# Minibinder swaps against ribosome-binding factor A

The target is ribosome-binding factor A from Bacteroidota.

Target sequence: MSVRQEKFEGIIQQHLADIFQRNPEFVNREFVTISKVEVSPDLGYAKVFLSLIKIQNRAEMLRMVNLQNGQIRKQLASKIRNQARIVPELNFIIDDSLDYAFHMDAVLKKVHDEDERKRNENK

Starting minibinder, 88 residues: SEEDELKKIISMKSEQLENILNVFKVMLEQLGEDSEETKEIDKEIDDLLDEVANVDDDDEEEQKRIVKKLLPLLKKLLRHIMRIAKKN

A model of the two together, with the target as the first chain:
């Protein structure tokens, strides 16, 4: 990945975070984090990865952000007009990394409870 | 089965572990709280990222040790982030 792509990814990430903060309706008023942005080599297409702690709300949040895609892109274009000649098409994708964190916590709790049960039975 | 799930967690690649930790770092930065608890948690994340970066993916004992450190940190992180987000 080129330095030009990395710089553009950071620019998009920061402006989109500001846009969501100023327009919470775009993300269904959820606490949403942009965990990363991946831009195509020609800078015309961007994958925007979204993380959300309340995973039960992700489908509704994603539906809203997809409905607002054009408005989000329009605001992005206004913010980057002096930094870039290209405004990428945006593709919003769920980042499920936090699902692993919740799953790992649940598994370790079950292992701990089983160890407690076995210890009590052997006494 | 619980054994199968634990085996999946222990077999996680260092890249997956790094991705989880980096998501939490971005969330903490987004919340912007300047507190001792946030600074302490941020340092714990950095220390664990350094450990993940230095582990051989073939070293199952070290992978298991790192995962066991990761899980209490994740619980602490989730509690902390939810508290701050609810306050805002």
């Amino acid at each position: 990945m080129s330095v030009r792509q990395e710089k553009f990814e950071g620019i998009i990430q920061q402006h989109l975070a500001d846009i969501f903060q100023r327009n919470p309706e775009f993300v269904n008023r959820e606490f949403v984090t942009i965990s990363k942005v991946e831009v195509s080599p020609d800078l015309g297409y961007a994958k925007v990865f979204l993380s959300l702690i309340k995973i039960q709300n992700r489908a509704e949040m994603l539906r809203m952000v997809n409905l607002q895609n054009g408005q989000i892109r329009k605001q992005l274009a206004s913010k980057i007009r002096n930094q870039a000649r290209i405004v990428p098409e945006l593709n919003f994708i769920i980042d499920d990394s936090l699902d692993y964190a919740f799953h790992m916590d649940a598994v370790l709790k079950k292992v701990h409870d089983e160890d407690e049960r076995k210890r009590n039975e052997n006494k | 089965s619980e054994e199968d799930e634990l085996k999946k967690i222990i077999s996680m690649k260092s890249e997956q572990l790094e991705n989880i930790l980096n998501v939490f770092k971005v969330m903490l930065e987004q919340l912007g709280e300047d507190s001792e608890e946030t600074k302490e948690i941020d340092k714990e994340i950095d220390d664990l990222l350094d450990e993940v970066a230095n582990v051989d993916d073939d070293d199952e004992e070290e992978q298991k040790r790192i995962v066991k450190k990761l899980l209490p940190l994740l619980k602490k992180l989730l509690r902390h982030i939810m508290r701050i987000a609810k306050k805002n």

All structures here are computed, and each change in binding reflects how a model judges the variant's interface, not a measurement.

Mutant 1. L6M is predicted to be neutral. In the template (the best design so far, here the starting one), Leu6 of helix 1 rests against the target's Val107. Methionine only grazes that residue and the target's Leu108 and Val111. One hydrophobic side chain seems to serve about as well as the other, so the template keeps leucine.

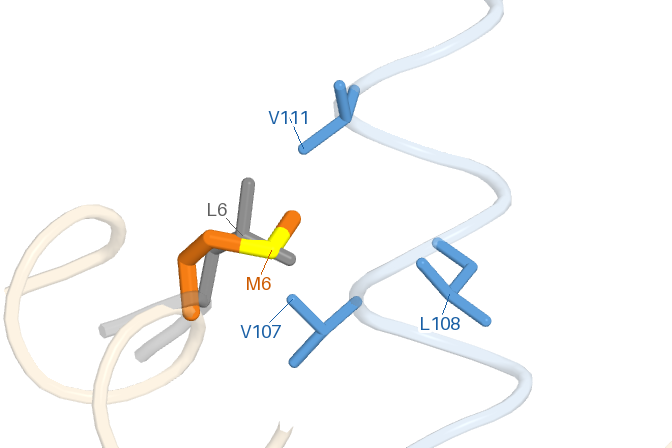
L6M beside target Val107, Leu108 and Val111, with the old side chain gray, the new one orange and the target's residues blue. Here and below, any dashes link polar atoms that lie close in one sampled model; only those that persist from model to model count as bonds in the text.

Mutant 2. E5A/Q30K/V67I comes out far behind in the prediction. In the template, Glu5 of helix 1 brushes target His103 and Val107, and Val67 of helix 4 lies against target Met104. Gln30, in helix 2, leans on target Phe31 and hydrogen-bonds to target Thr33 and the backbone of Val32. The mutant cannot be placed reliably on the target. Losing those hydrogen bonds is a plausible cause, but this mutant cannot separate the three swaps.

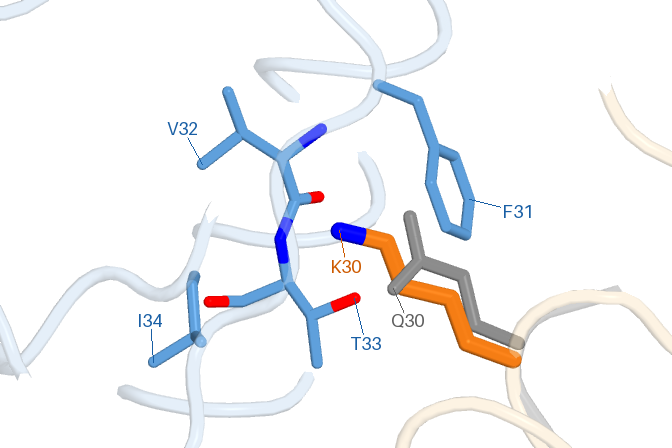
Q30K near target Phe31, Val32, Thr33 and Ile34, with the mutant laid onto the template's pose.

Mutant 3. Q30E is predicted to impair binding, and the model no longer settles on a binding mode. Glutamate has nearly the shape of glutamine, but it is charged and can only accept hydrogen bonds. The edge of the target's strand at Val32 and Thr33 may need the donor that the amide provides, or may tolerate a partly buried charge poorly.

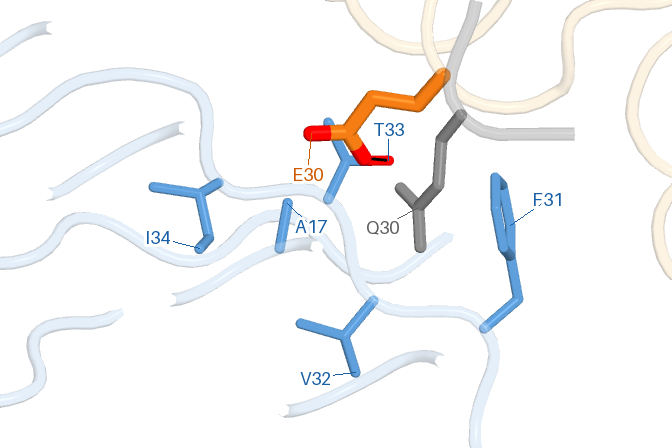
Q30E with target Phe31, Val32, Thr33 and Ile34.

Mutant 4. E2L/Q30R/L71M is predicted to be deleterious. It replaces Glu2 of helix 1, which lies against target Lys110, and Leu71 of helix 4, which sits on target Met104 and Leu108. It also puts a long, positive side chain in place of the hydrogen-bonding Gln30. The resulting complex is too uncertain to read contacts from, and any of the swaps could contribute.

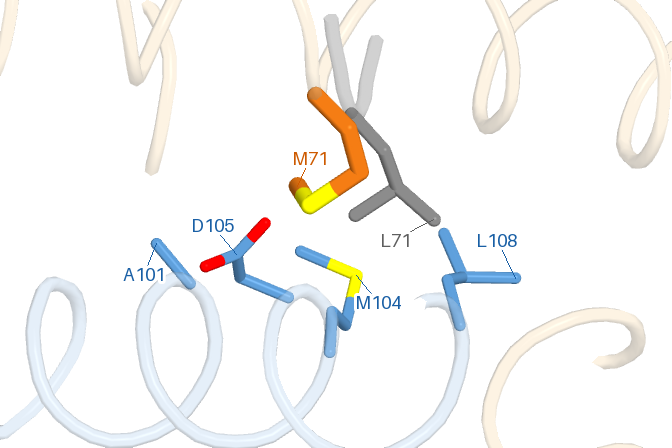
L71M with target Ala101, Met104, Asp105 and Leu108.

Mutant 5. With Q30E/L71F/I81R, the design falls far behind in the prediction and has no dependable placement. Q30E is unfavorable even alone, and the drop is larger here, which suggests a further cost from one or both of the other swaps. Phenylalanine may crowd the space that Leu71 fills, while arginine brings a charge to where Ile81 of helix 4 meets the hydrophobic target residues Phe31 and Ile53.

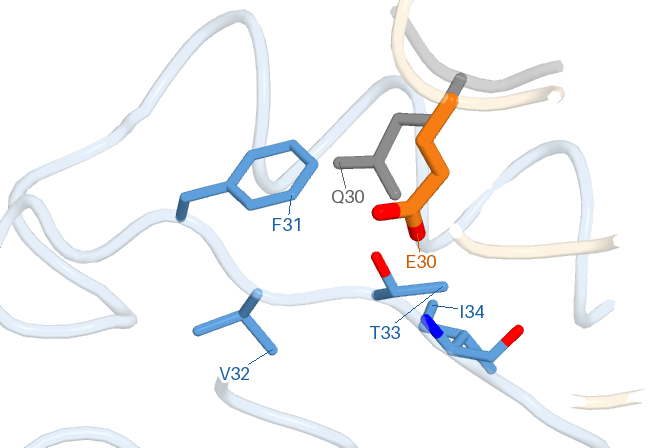
Q30E beside target Phe31, Val32, Thr33 and Ile34, with the mutant superimposed on the template's pose.

Mutant 6. E5F comes out behind in the prediction. The binder's Glu5 makes only glancing contact with target His103 and Val107, yet an aromatic ring in its place leaves the model unsure how the proteins fit together. The template's contacts do not explain the loss.

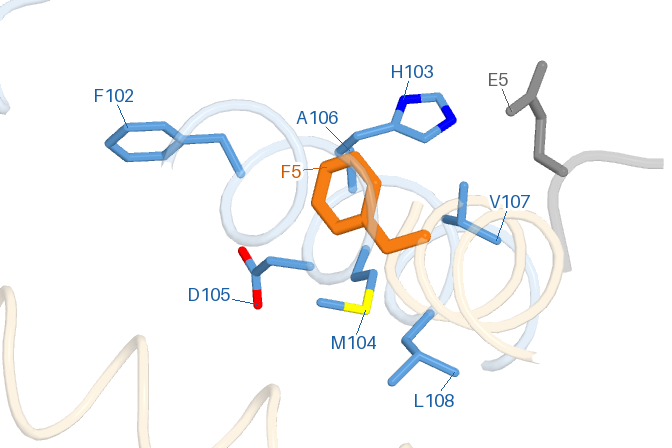
E5F along the target helix from Phe102 to Leu108, with the mutant laid onto the template's pose.

Mutant 7. Q30K is predicted to impair binding severely, and no trustworthy complex emerges. This swap alone is therefore enough for a loss like that of mutant 2. Lysine can donate hydrogen bonds but cannot accept them, the reverse of glutamate. Since both fare badly, the site at target Val32 and Thr33 probably suits a neutral amide that can do both.

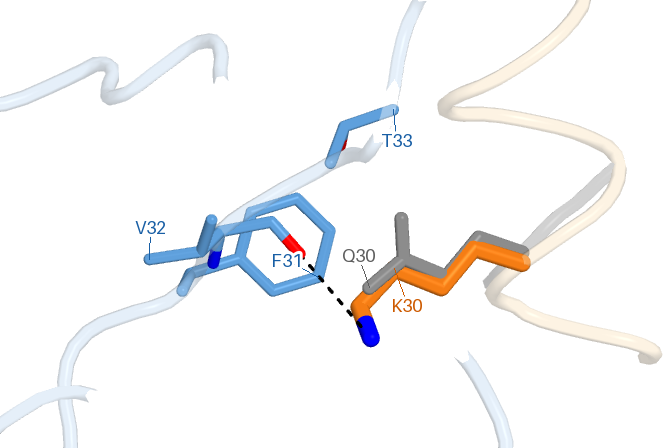
Q30K with target Phe31, Val32 and Thr33.

Mutant 8. The prediction puts V23F/L74V/I81S behind the template. All three positions make hydrophobic contacts in the template: Val23 of helix 2 with target Leu98, Leu74 of helix 4 with target Ala101, and Ile81 with target Phe31 and Ile53. The mutant enlarges the first side chain, shortens the second and makes the third small and polar. Its position on the target is uncertain, so crowding and lost packing are both possible explanations.

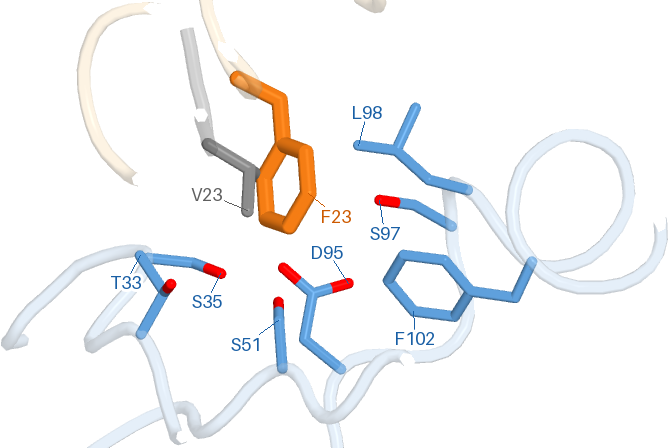
V23F among target Thr33, Ser35, Ser51, Asp95, Ser97, Leu98 and Phe102.

Mutant 9. I20V/Q30K/L74E is predicted to be strongly deleterious. Valine trims the binder's Ile20, which sits against target Ser97 in helix 2, and glutamate puts a charge where Leu74 meets target Ala101. The model finds no convincing arrangement. Because Q30K causes a large loss by itself, little can be learned about the other two swaps.

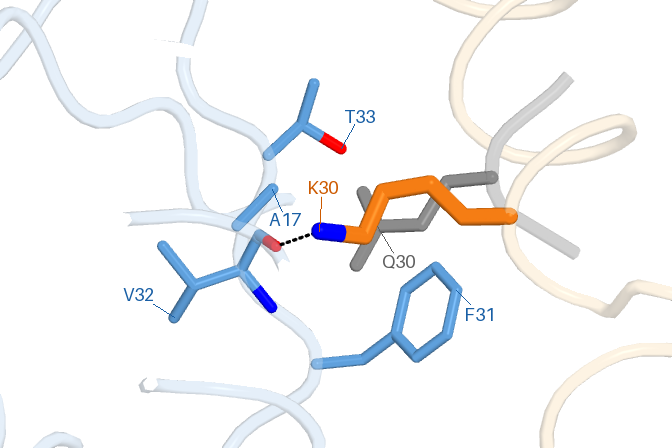
Q30K with target Ala17, Phe31, Val32 and Thr33.

Mutant 10. V67A/L70Y/L74I comes out about level in the prediction. In the template's helix 4, Val67 contacts target Met104, Leu70 just reaches it, and Leu74 contacts target Ala101. None of the replacements touches the target consistently, and the binder shifts. Its Ile9, Met12 and Leu71 also lose contact with target Val107, Met104 and Leu108, respectively. The contacts do not show why this costs so little, and the template is unchanged.

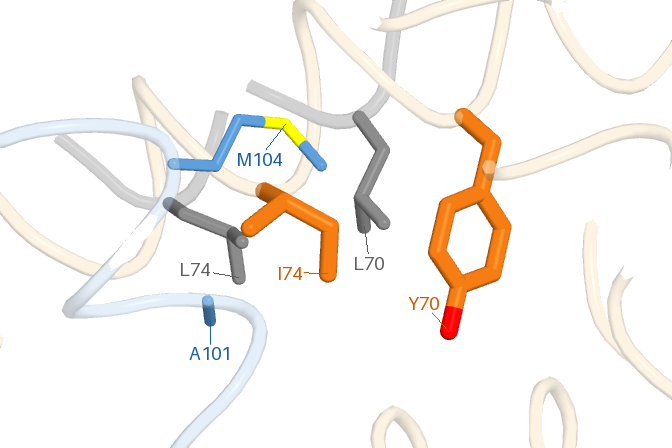
L74I and L70Y with target Ala101 and Met104.

Mutant 11. For L6I/V23A/Q30Y, the prediction is much poorer binding. Isoleucine changes the branching of the side chain facing target Val107, alanine offers target Leu98 less surface, and tyrosine puts a bulky ring in place of the Gln30 amide. No reliable complex is obtained. The result fits the sensitivity of binder position 30, although the tyrosine is not tested alone.

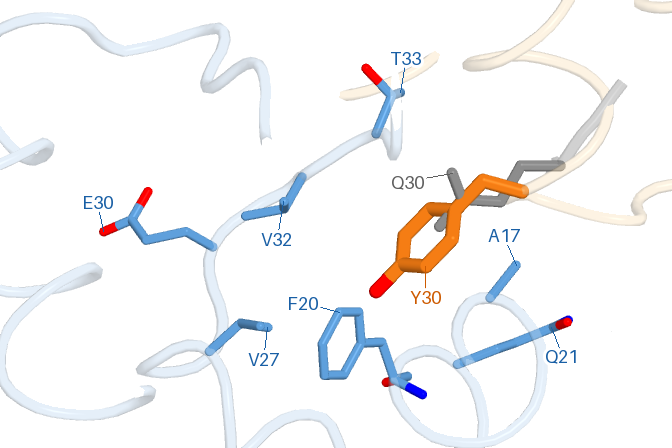
Q30Y with target Ala17, Phe20, Gln21, Val32 and Thr33.

Mutant 12. L74M is predicted to improve binding and becomes the template. Leu74 contacts only target Ala101, whereas methionine also reaches target Phe102 and Asp105. Its longer, flexible, uncharged side chain probably follows the surface of this helix more closely. The binder's N-terminal region also rearranges: the Ser1 backbone hydrogen-bonds to target Asp115, and Glu5 and Ile9 settle against target Leu108. Meanwhile, binder Ile9 leaves target Val107, and binder Met12 leaves target Met104.

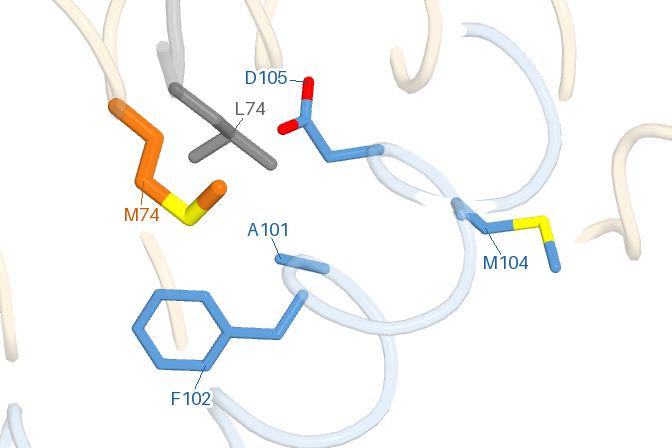
L74M with target Ala101, Phe102, Met104 and Asp105.

Mutant 13. M74R comes out far behind the new template in the prediction. Arginine keeps the contact with target Phe102 but loses those with Ala101 and Asp105, and forms no salt bridge with that aspartate. The N-terminal contacts with target Asp115 and Leu108 disappear too, while others form, including binder Leu6 with target Val107. Length alone is apparently not enough at position 74, where a bulky charged tip seems to suit the mostly nonpolar surface poorly.

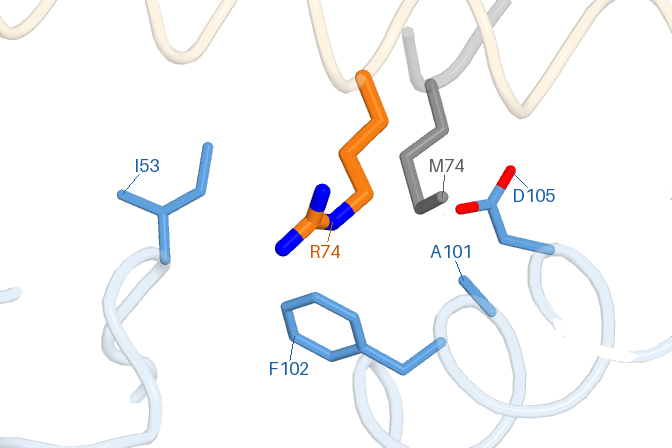
M74R with target Ile53, Ala101, Phe102 and Asp105.

Mutant 14. V23Y/M74L/K75A is predicted to weaken binding greatly. It sets a large ring where Val23 meets target Leu98 and undoes the favorable methionine at position 74. It also removes Lys75 of helix 4, which lies against target Asp105 and forms a salt bridge with it. Each swap could cost something, but the modelled complex is too uncertain to tell them apart.

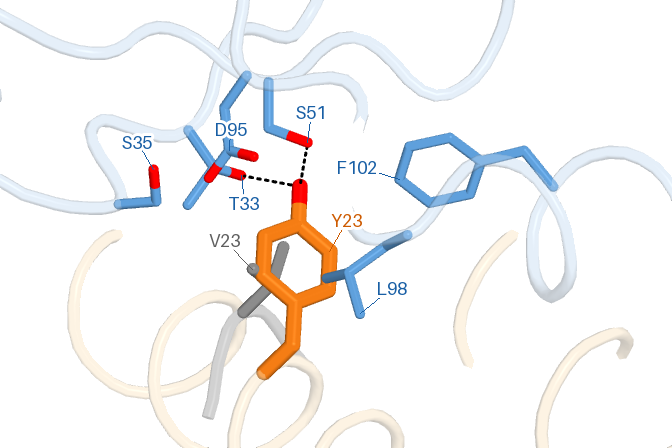
V23Y among target Thr33, Ser35, Ser51, Asp95, Leu98 and Phe102.

Mutant 15. N19H is predicted to be beneficial and is carried forward with Met74. Asn19, in helix 2, only skims target Ser97. Histidine lies against target Ser35 and Lys36 and hydrogen-bonds to target Asp95 and Ser97. Its ring offers both a flat surface and polar nitrogens, which probably suits this polar patch between the target's strand and helix. Binder Ile10 also gains contact with target Tyr100, and binder Val23 with target Ser35.

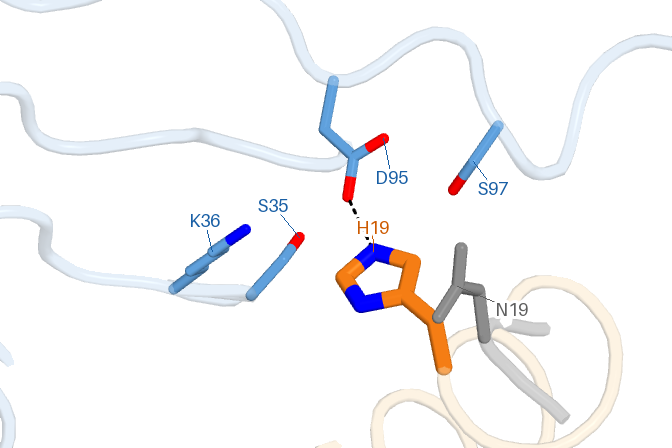
N19H with target Ser35, Lys36, Asp95 and Ser97.

Mutant 16. V67Y is predicted to impair binding. In the current template, Val67 lightly touches target Tyr100, and the much larger tyrosine manages only light contact with target Tyr100 and Met104. Binder Met27 gains contact with target Ile53, but binder Ile10 loses both its packing and its backbone hydrogen bond with target Tyr100. The ring may disturb the neighboring binder loop without providing much contact of its own.

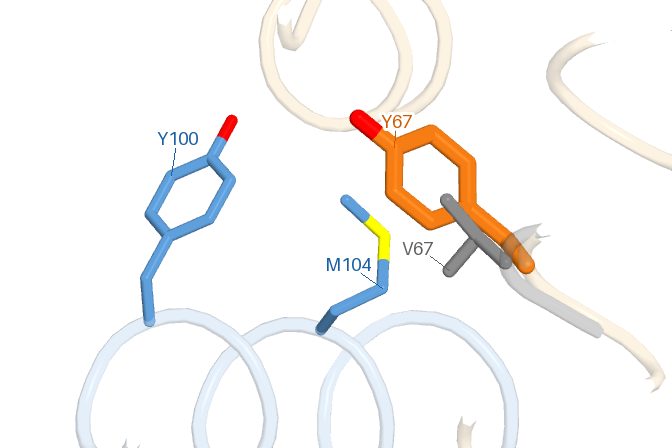
V67Y with target Tyr100 and Met104, with the template laid onto the mutant's pose.

Mutant 17. K64L makes essentially no difference in the prediction and is not kept. Lys64 of helix 4 has no lasting contact with the target, and leucine just reaches target Leu108. Binder His19 gains packing against target Asp95, but binder Glu2 approaches the like-charged target Glu114. The binder's Ile10 and Val23 also lose their contacts with target Tyr100 and Ser35. Since the Ile10 contacts are lost here without a clear penalty, their loss may not fully explain mutant 16.

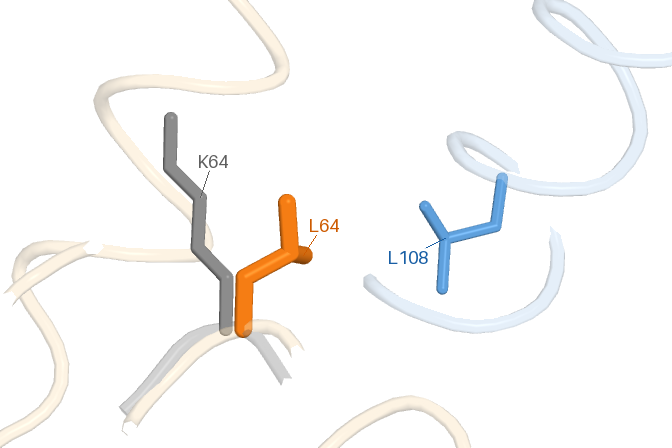
K64L beside target Leu108, with the template superimposed on the mutant's pose.

Mutant 18. K13P/V23I/V26L comes out ahead in the prediction and becomes the template. In helix 2, Ile23 keeps valine's contacts with target Ser35 and Leu98, and Leu26 stays on target Thr33. Binder Met27 gains contact with target Ile53 and binder Met82 with target Lys54, while binder Ile10 no longer packs against target Tyr100. Neither lysine nor proline at binder position 13 holds a contact with the target. Proline may stiffen that loop, and the slightly larger aliphatic side chains may fit more snugly, but no swap can be credited individually.

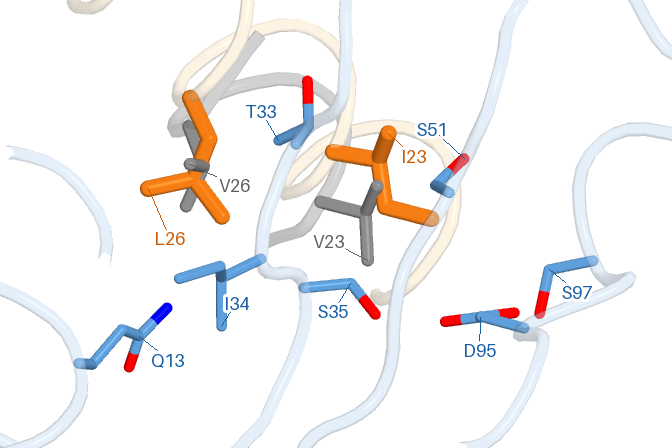
V23I and V26L with target Thr33, Ile34, Ser35, Ser51, Asp95 and Ser97.

The best design overall is mutant 18, which differs from the start by K13P/N19H/V23I/V26L/L74M. It comes out far ahead of the starting design in the prediction, and its interface is modelled with confidence.

Final sequence: SEEDELKKIISMPSEQLEHILNIFKLMLEQLGEDSEETKEIDKEIDDLLDEVANVDDDDEEEQKRIVKKLLPLMKKLLRHIMRIAKKN

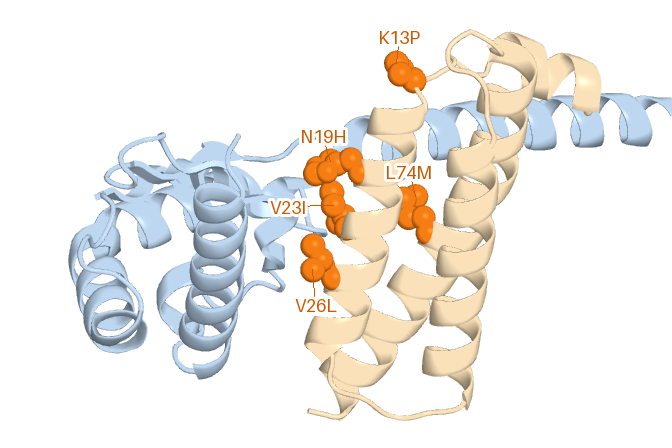
The whole final complex, with the target pale blue, the binder pale orange and the side chains that differ from the start as orange spheres.

The predictions favor a binder that covers two neighboring surfaces of this target, mostly with medium-sized hydrophobic side chains. The first is the strand from Val32 to Ser35, with loop residues Phe31 and Ile53. The binder's Leu26, Met27, Leu31, Leu78 and Ile81 pack there, and Ile23 bridges to target Leu98. The second is the helix from Ser97 to Asp115, met by the binder's Ile9, Ile10, Met12, Ile20, Val67, Leu71 and Met74. Many of these roles rest on modelled contacts alone, but single swaps at position 74 favor methionine over both leucine and arginine.

A few polar side chains complete the modelled interface. The clearest preference is for glutamine at binder position 30, hydrogen-bonded to target Thr33 and the Val32 backbone; every mutant that replaces it falls behind. Histidine is favored over asparagine at binder position 19, where it hydrogen-bonds to target Asp95 in the final model. Binder Lys75 pairs with target Asp105, although its removal is never tested alone.

The predictions argue against a charge of either sign at binder position 30, arginine at 74, phenylalanine at 5 and tyrosine at 67. Aromatic rings at 23 and polar side chains at 81 also look unfavorable, but that evidence comes only from combined swaps. At these packed positions, the safer choice appears to be an aliphatic side chain close in size to the original.